# Mutating a minibinder against a DUF4145 domain-containing protein

The target is a DUF4145 domain-containing protein from Gammaproteobacteria.

Target sequence: MVENYFDYINKRFTVSFTEHNTPPVLCPHCSTGEIKLDNATFSFEENPDSKALHSHPEFEVDCIEYRYSGSFLCPNCNGRTYSCGTGSHHEFPPQGPDDEYEDFPIFYPKYFEPAIPLFLIHNKCPKPVQDLLFSSFKLAWTDVSASANKLRIAIETLLTTIDPELAKIKVLHERIEAFSKSQPEVAKLLMAIKWLGNEASHEGALKEYDLAFAYEVMELSINRLFDDSEDKIKQLVELVNKNKGKPFQEW

Starting binder sequence: MKTLREKFRAFRRLFFRLMRRRNRNFRLRGDPEDELTRAFREFLKTVKDPADRAAAKHLHRVFKRRLRR

Every structure and binding effect described here is a computed prediction, not a measurement.

## F26P/D31E

The F26P/D31E mutant ranks far worse than the starting design. In the original binder loop, Phe26 rests against target Phe6 and Tyr209, while Asp31 forms a salt bridge to target Lys207 and a hydrogen bond to Tyr209. Proline restricts the backbone and glutamate moves the charge outward, but the model cannot place this mutant reliably, so neither effect can be traced.

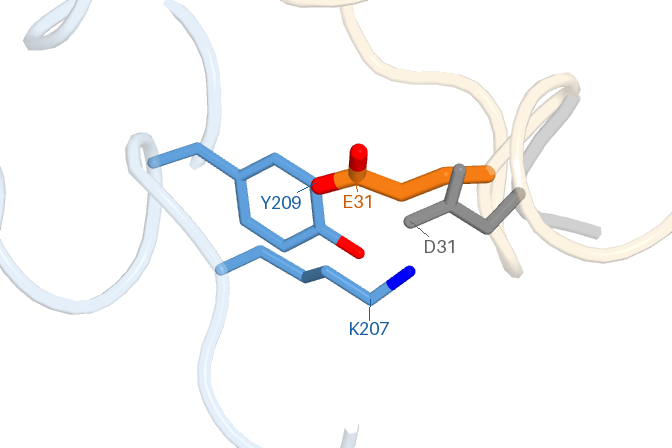
D31E near target Lys207 and Tyr209, with the mutant laid onto the earlier pose, the old side chain gray, the new one orange and target residues blue. Throughout, dashed lines are the polar contacts of just the one model drawn; the text goes by what most predictions agree on, which may be fewer bonds.

## D34W/A55H

D34W/A55H is predicted to bind much worse. Tryptophan at binder position 34 gives up the salt bridge to target Lys207 and finds no stable partner. His55, in helix 3, reaches target Leu53, Glu58 and Phe59 as well as the His56 that alanine touched. Elsewhere, contacts with target Tyr209, Asp49 and Glu208 are lost. The missing charge pair is a plausible cause, though histidine may also fit poorly.

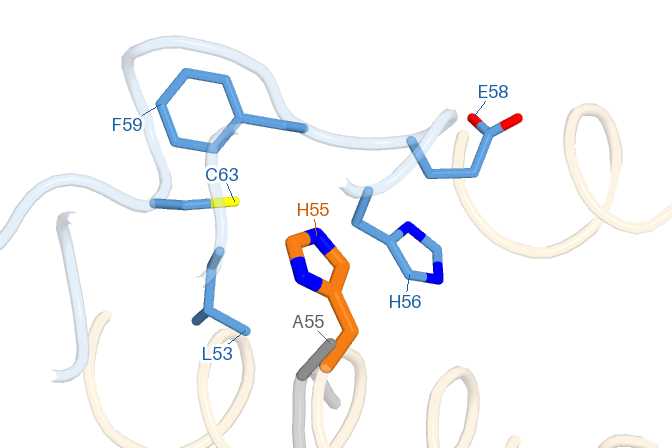
A55H among target Leu53, His56, Glu58, Phe59 and Cys63.

## L4Y/R12N

With L4Y/R12N, the binder is far less likely to bind, by the model. Both positions lie in helix 1, where Leu4 leans on target Glu58 and Arg12 hydrogen-bonds to that residue's backbone while pairing with target Glu60 and Asp62. Short, neutral asparagine cannot make those salt bridges. That may matter, but the mutant has no dependable pose to inspect.

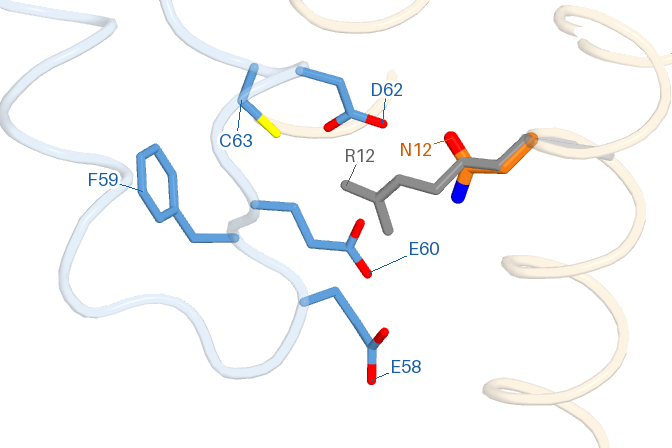
R12N, with the mutant laid onto the earlier pose, near target Glu58, Glu60 and Asp62.

## L4Y/F26W

L4Y/F26W ranks far lower than the starting design. Binder Tyr4 lies against target His56 instead of Glu58, and Trp26 leaves target Phe6 and Tyr209, only grazing Glu3. The indole may be too bulky for that aromatic patch. Still, both mutants carrying L4Y fare badly, so the tyrosine could be responsible too.

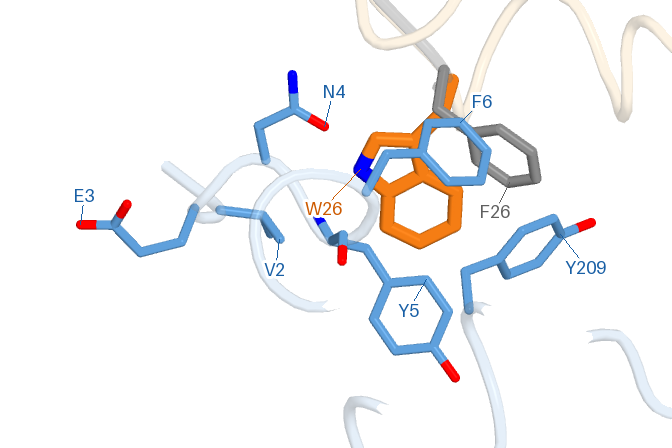
F26W with target Glu3, Phe6, Tyr209 and neighboring residues.

## H58K/V62I

The model predicts much worse binding for H58K/V62I. In helix 3 of the starting binder, His58 nestles among target Asp49, Ser50, Leu53 and Cys63 and hydrogen-bonds to the Cys63 backbone, while binder Val62 touches target Glu65. A flexible lysine may be a poor substitute for the ring, or isoleucine may crowd its neighbor. The pose is too uncertain to tell.

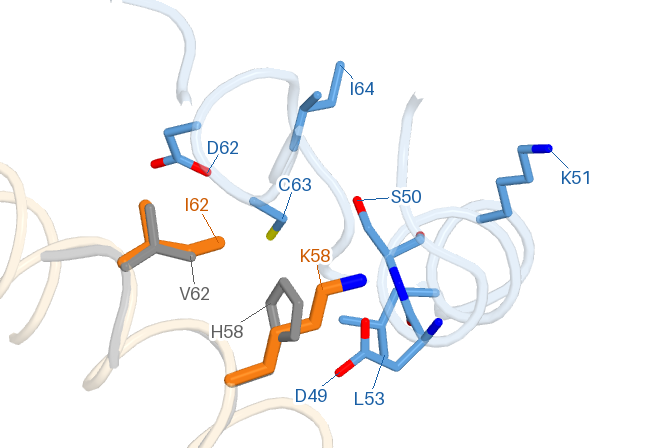
H58K/V62I, with the mutant laid onto the earlier pose, near target Asp49, Ser50, Leu53 and Cys63.

## F26P/L67I

F26P/L67I ranks about the same as the starting design, which stays in place. Binder Pro26 keeps contact with target Phe6 but not Tyr209, and binder Asp31 loses its salt bridge to target Lys207. Position 67 has no lasting target contact with either side chain. Proline can evidently be accommodated, which suggests that the drop with F26P/D31E came from the glutamate or from the combination.

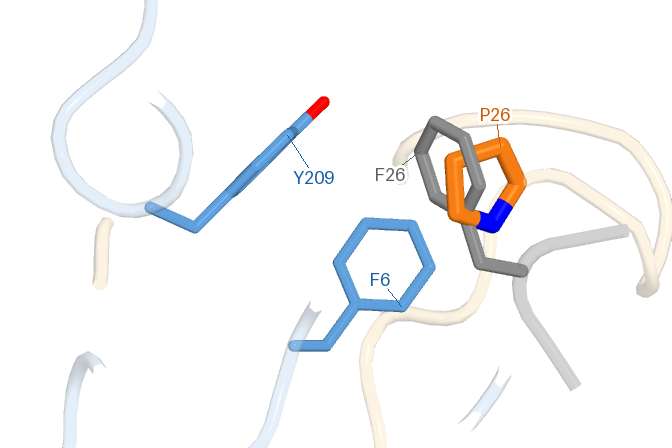
F26P beside target Phe6 and Tyr209.

## R27A/A55L

R27A/A55L ranks better and becomes the best design so far, so both mutations are carried forward. Where binder Ala55 touched only target His56, leucine also meets Leu53, Glu58, Phe59 and Cys63. In the binder loop, Arg27 merely brushed target Glu3, whereas alanine settles against Val2. Binder His58 loses contact with target Asp49.

Filling a partly hydrophobic hollow with leucine is an attractive explanation, though R27A may contribute. Histidine at 55 reached most of the same residues in a mutant that ranked far worse, so reaching them is no guarantee.

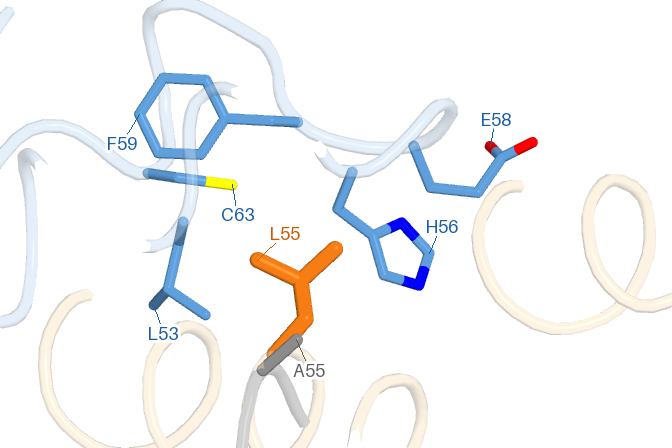
A55L among target Leu53, His56, Glu58, Phe59 and Cys63.

## D31L/R66W

D31L/R66W ranks far below the best design so far. Binder Leu31 abandons target Lys207 and Tyr209 for Phe6. Trp66, in helix 3, exchanges arginine's contact with target Ser88 for His90, Phe92, Ile106 and Tyr108. Binder Arg29 gains target Ile9, but binder Phe26 and Ala27 lose target Tyr209 and Val2, and binder Arg5 loses a salt bridge to target Glu58. The new hydrophobic contacts apparently cannot make up for a disturbed loop, although either mutation could be the cause.

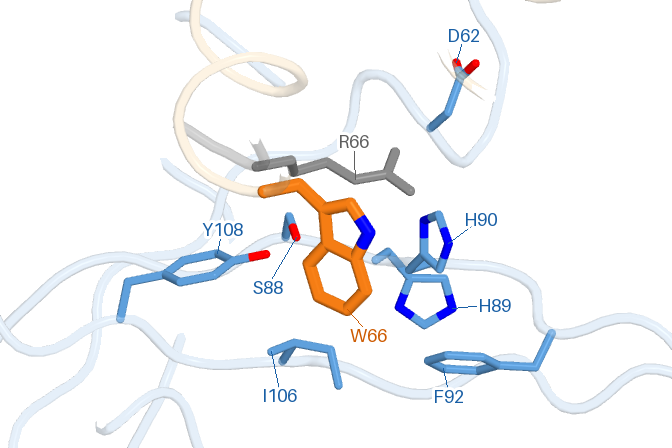
R66W near target Ser88, His90, Phe92, Ile106 and Tyr108.

## F16R/F63L

F16R/F63L is predicted to bind better, and both mutations join the best design so far. Binder position 16, in helix 1, makes no steady target contact before or after. At binder position 63, phenylalanine lay against target Asp62, which leucine scarcely reaches. Meanwhile, the backbones of binder Phe26 and Ala27 gain hydrogen bonds to target Glu3.

The contacts at the mutated positions do not explain the gain. The binder's helices may settle differently, or the added positive charge may suit this acidic target surface.

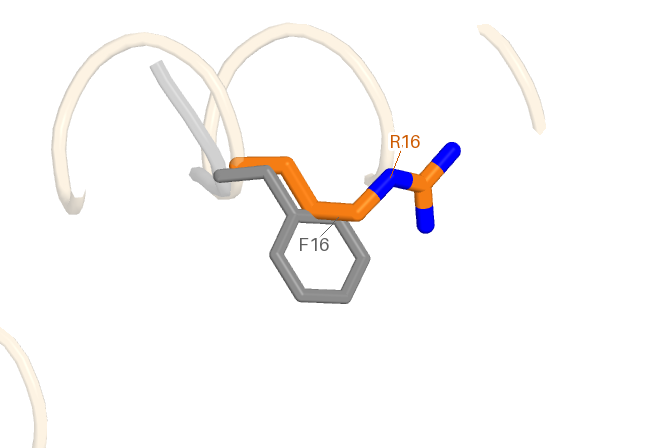
F16R, with no target residue close enough to be drawn.

## V47L/R69H

V47L/R69H leaves the ranking essentially unchanged and is not kept. Binder loop position 47 stays clear of the target. The binder's terminal Arg69 had engaged target Phe6 and Ile9 and paired with Asp7; histidine instead hydrogen-bonds to the target Val15 backbone and touches Tyr108. Binder Glu33 comes near the like-charged target Glu208, and the backbone bonds to target Glu3 disappear. Neither those bonds nor the terminal arginine looks essential.

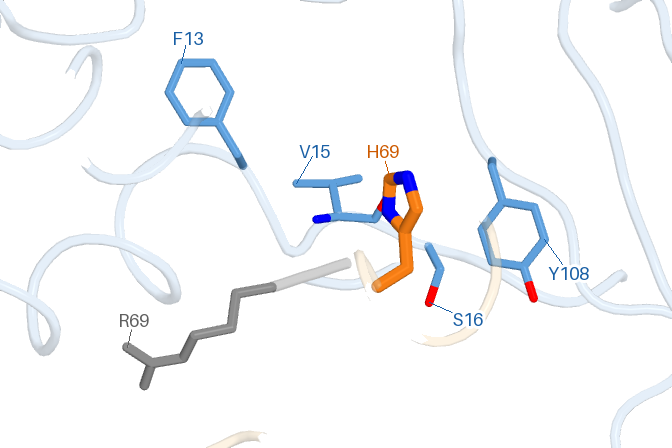
R69H, with the old binder laid onto the new pose, near target Phe13, Val15, Ser16 and Tyr108.

## L14T/R66K

By the model, L14T/R66K is about as likely to bind as the best design so far, which is retained. Neither leucine nor threonine at binder position 14 holds a target contact. Binder Lys66 trades arginine's packing against target Ser88 and His90 for a hydrogen bond to the His89 backbone, apparently an even exchange. The bonds to target Glu3 again vanish at no evident cost.

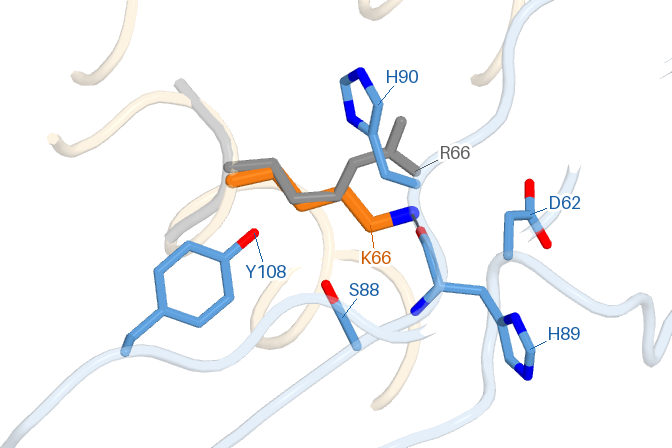
R66K beside target Ser88, His89 and His90.

## R29Q/R66K

R29Q/R66K ranks level with the best design so far and is set aside. Binder loop position 29 has no stable target partner as arginine or glutamine, and Lys66 again bonds to the backbone of target His89. The same result alongside a different second mutation strengthens the inference that either long, basic side chain serves at 66.

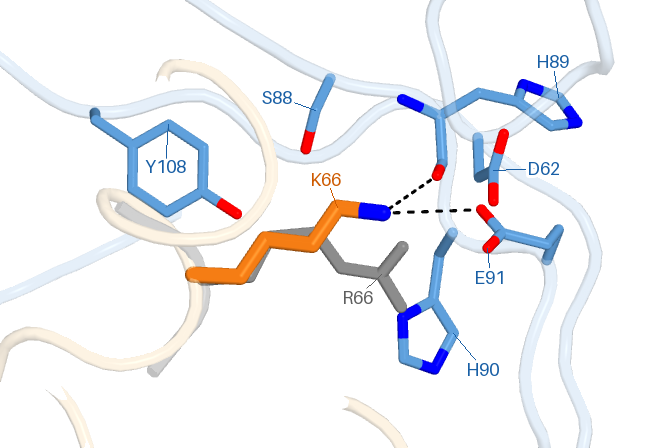
R66K near target Ser88, His89, His90 and Glu91.

## R65G/R69Q

Predicted binding is about the same for R65G/R69Q, so nothing is carried forward. Glycine removes binder Arg65's hydrogen bond to target Thr86 and its contact with Tyr108, but also removes a positive charge near target Lys110. Binder Gln69 leaves target Phe6, Asp7 and Ile9 and moves against Tyr108, and the bonds to target Glu3 are lost. Relieved repulsion and the replacement contact may offset these losses.

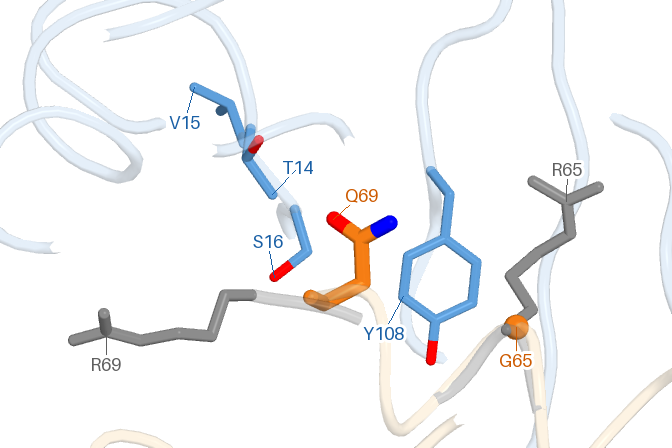
R69Q and R65G, with the old binder laid onto the new pose, near target Thr14, Val15, Ser16 and Tyr108.

## F8R/R24E

F8R/R24E ranks much worse than the best design so far. Binder Phe8 lay against target Glu58, and arginine now forms a salt bridge and a backbone hydrogen bond with it. However, binder Arg12 loses its own bond to that backbone and its packing against target Glu60. Binder Glu24 loses arginine's faint contact with target Glu3, as does the Phe26 backbone its hydrogen bond, while binder Asn25 and His58 pick up target Glu3 and Glu65, respectively.

Arg8 may be competing with Arg12, or the charge reversal at 24 may be unwelcome near a glutamate. In either case, a new salt bridge does not ensure a better rank.

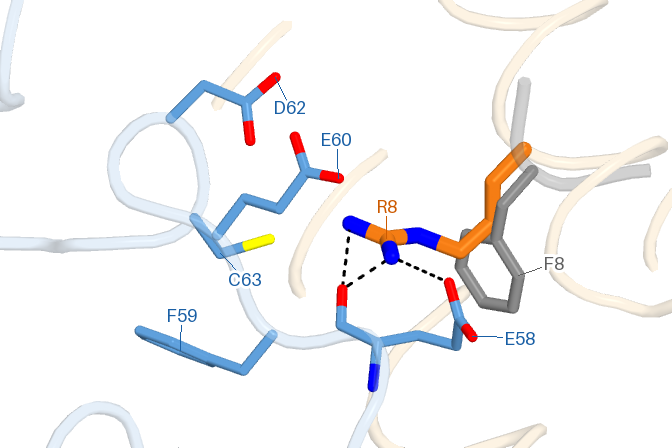
F8R near target Glu58, Phe59, Glu60 and Asp62.

## F8L/R61P

F8L/R61P is predicted to bind worse. Binder Leu8 still touches target Glu58, but Pro61 loses arginine's salt bridge to target Glu65 and probably strains helix 3. The bonds to target Glu3 go, and so does binder Arg12's bond to the target Glu58 backbone. That last loss accompanies both replacements of Phe8, hinting that the ring helps position Arg12.

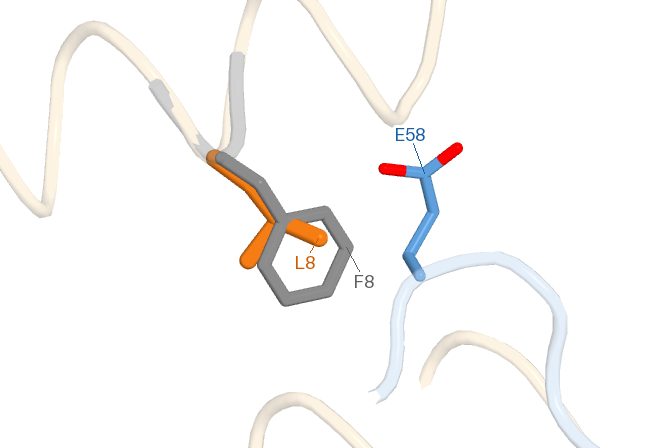
F8L beside target Glu58.

## L63V/R69E

L63V/R69E ranks lower than the best design so far. Binder Val63, like leucine, only skims target Asp62. Binder Glu69 gives up target Phe6, Asp7 and Ile9 for glancing contacts with Asn10, Thr14, Val15 and Ser16, and the bonds to target Glu3 are lost. Histidine and glutamine were tolerated at 69, so losing arginine seems an insufficient explanation. The negative charge, or valine's poorer fit to a helix, is more plausible.

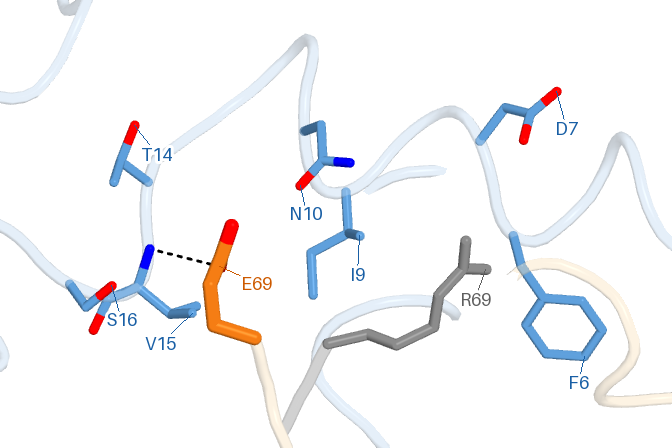
R69E near target Phe6, Asp7, Ile9, Asn10 and Val15.

## F26I/R68T

The ranking holds about steady with F26I/R68T, which is not adopted. Binder Ile26 preserves the contacts with target Phe6 and Tyr209, suggesting that an aromatic ring is unnecessary, though the backbone bonds to target Glu3 lapse. Binder Thr68 loses arginine's salt bridge to target Glu208 but also its closeness to target Lys110, and these effects may cancel.

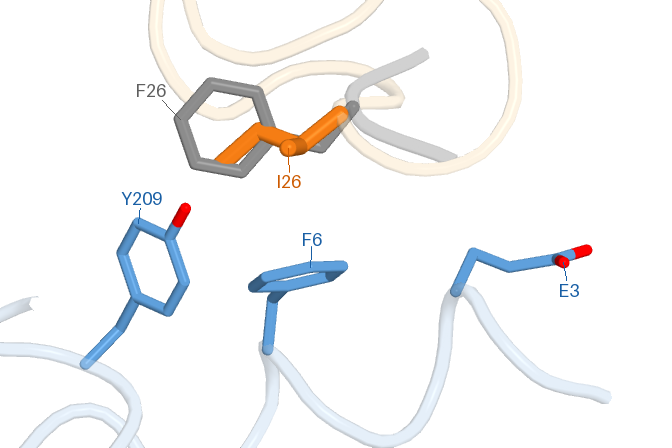
F26I with target Glu3, Phe6 and Tyr209.

## R5Y/D31E

R5Y/D31E is less likely to bind than the best design so far, by the model. Binder Tyr5 still touches target Glu58 but cannot form the salt bridge, which binder Arg12 takes up. Binder Glu31 keeps the hydrogen bond to target Tyr209, yet touches Lys207 without pairing with its charge. The binder loop loses target Val2 and Glu3, and binder Arg65 approaches the like-charged target Arg67. Every mutant that replaces Asp31 ranks lower, suggesting that its length and charge both matter, though it is never changed alone.

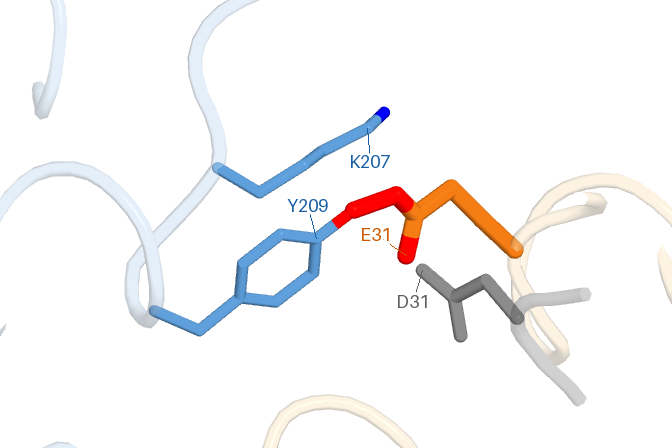
D31E beside target Lys207 and Tyr209.

## The final design

The best design overall carries F16R/R27A/A55L/F63L. It ranks far better than the starting design, and its interface is predicted with confidence.

Final binder sequence: MKTLREKFRAFRRLFRRLMRRRNRNFALRGDPEDELTRAFREFLKTVKDPADRALAKHLHRVLKRRLRR

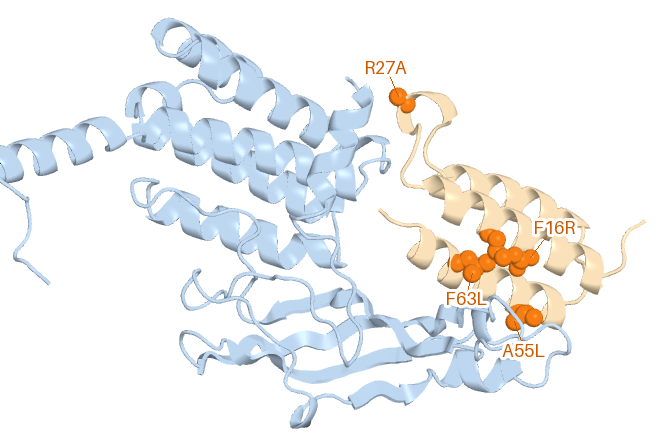
The final complex, with the target pale blue, the binder pale orange and the side chains that differ from the start as orange spheres.

## What this target wants from a binder

Because the mutations come in pairs, these preferences are inferences. Against the target's acidic stretch of Glu58, Glu60 and Asp62, the predictions favor keeping binder Arg5 and Arg12, with Leu4 and Phe8 alongside. In helix 3, they favor Leu55 in the hollow bounded by target Leu53, His56, Phe59 and Cys63, with binder His58 next to it. Binder Arg61 and Val62 cover target Glu65.

Near target Lys207 and Tyr209, the predictions favor short acidic side chains, the binder's Asp31 and Asp34. Binder position 26 suits a moderately sized nonpolar residue against target Phe6, with phenylalanine, isoleucine and proline all accommodated. Ala27, Arg16 and Leu63 belong to the better-ranked binders, although their individual roles are unresolved. The binder's C-terminal end is more forgiving, accepting lysine at 66 and the loss of arginine at 65, 68 or 69.

The predictions argue against tryptophan at binder positions 26, 34 or 66, tyrosine at 4, proline at 61, a second arginine at 8 beside Arg12, and glutamate at 24 or 69. Above all, they favor extending nonpolar packing while preserving the charge pairs made by binder Arg12, Asp31 and Asp34.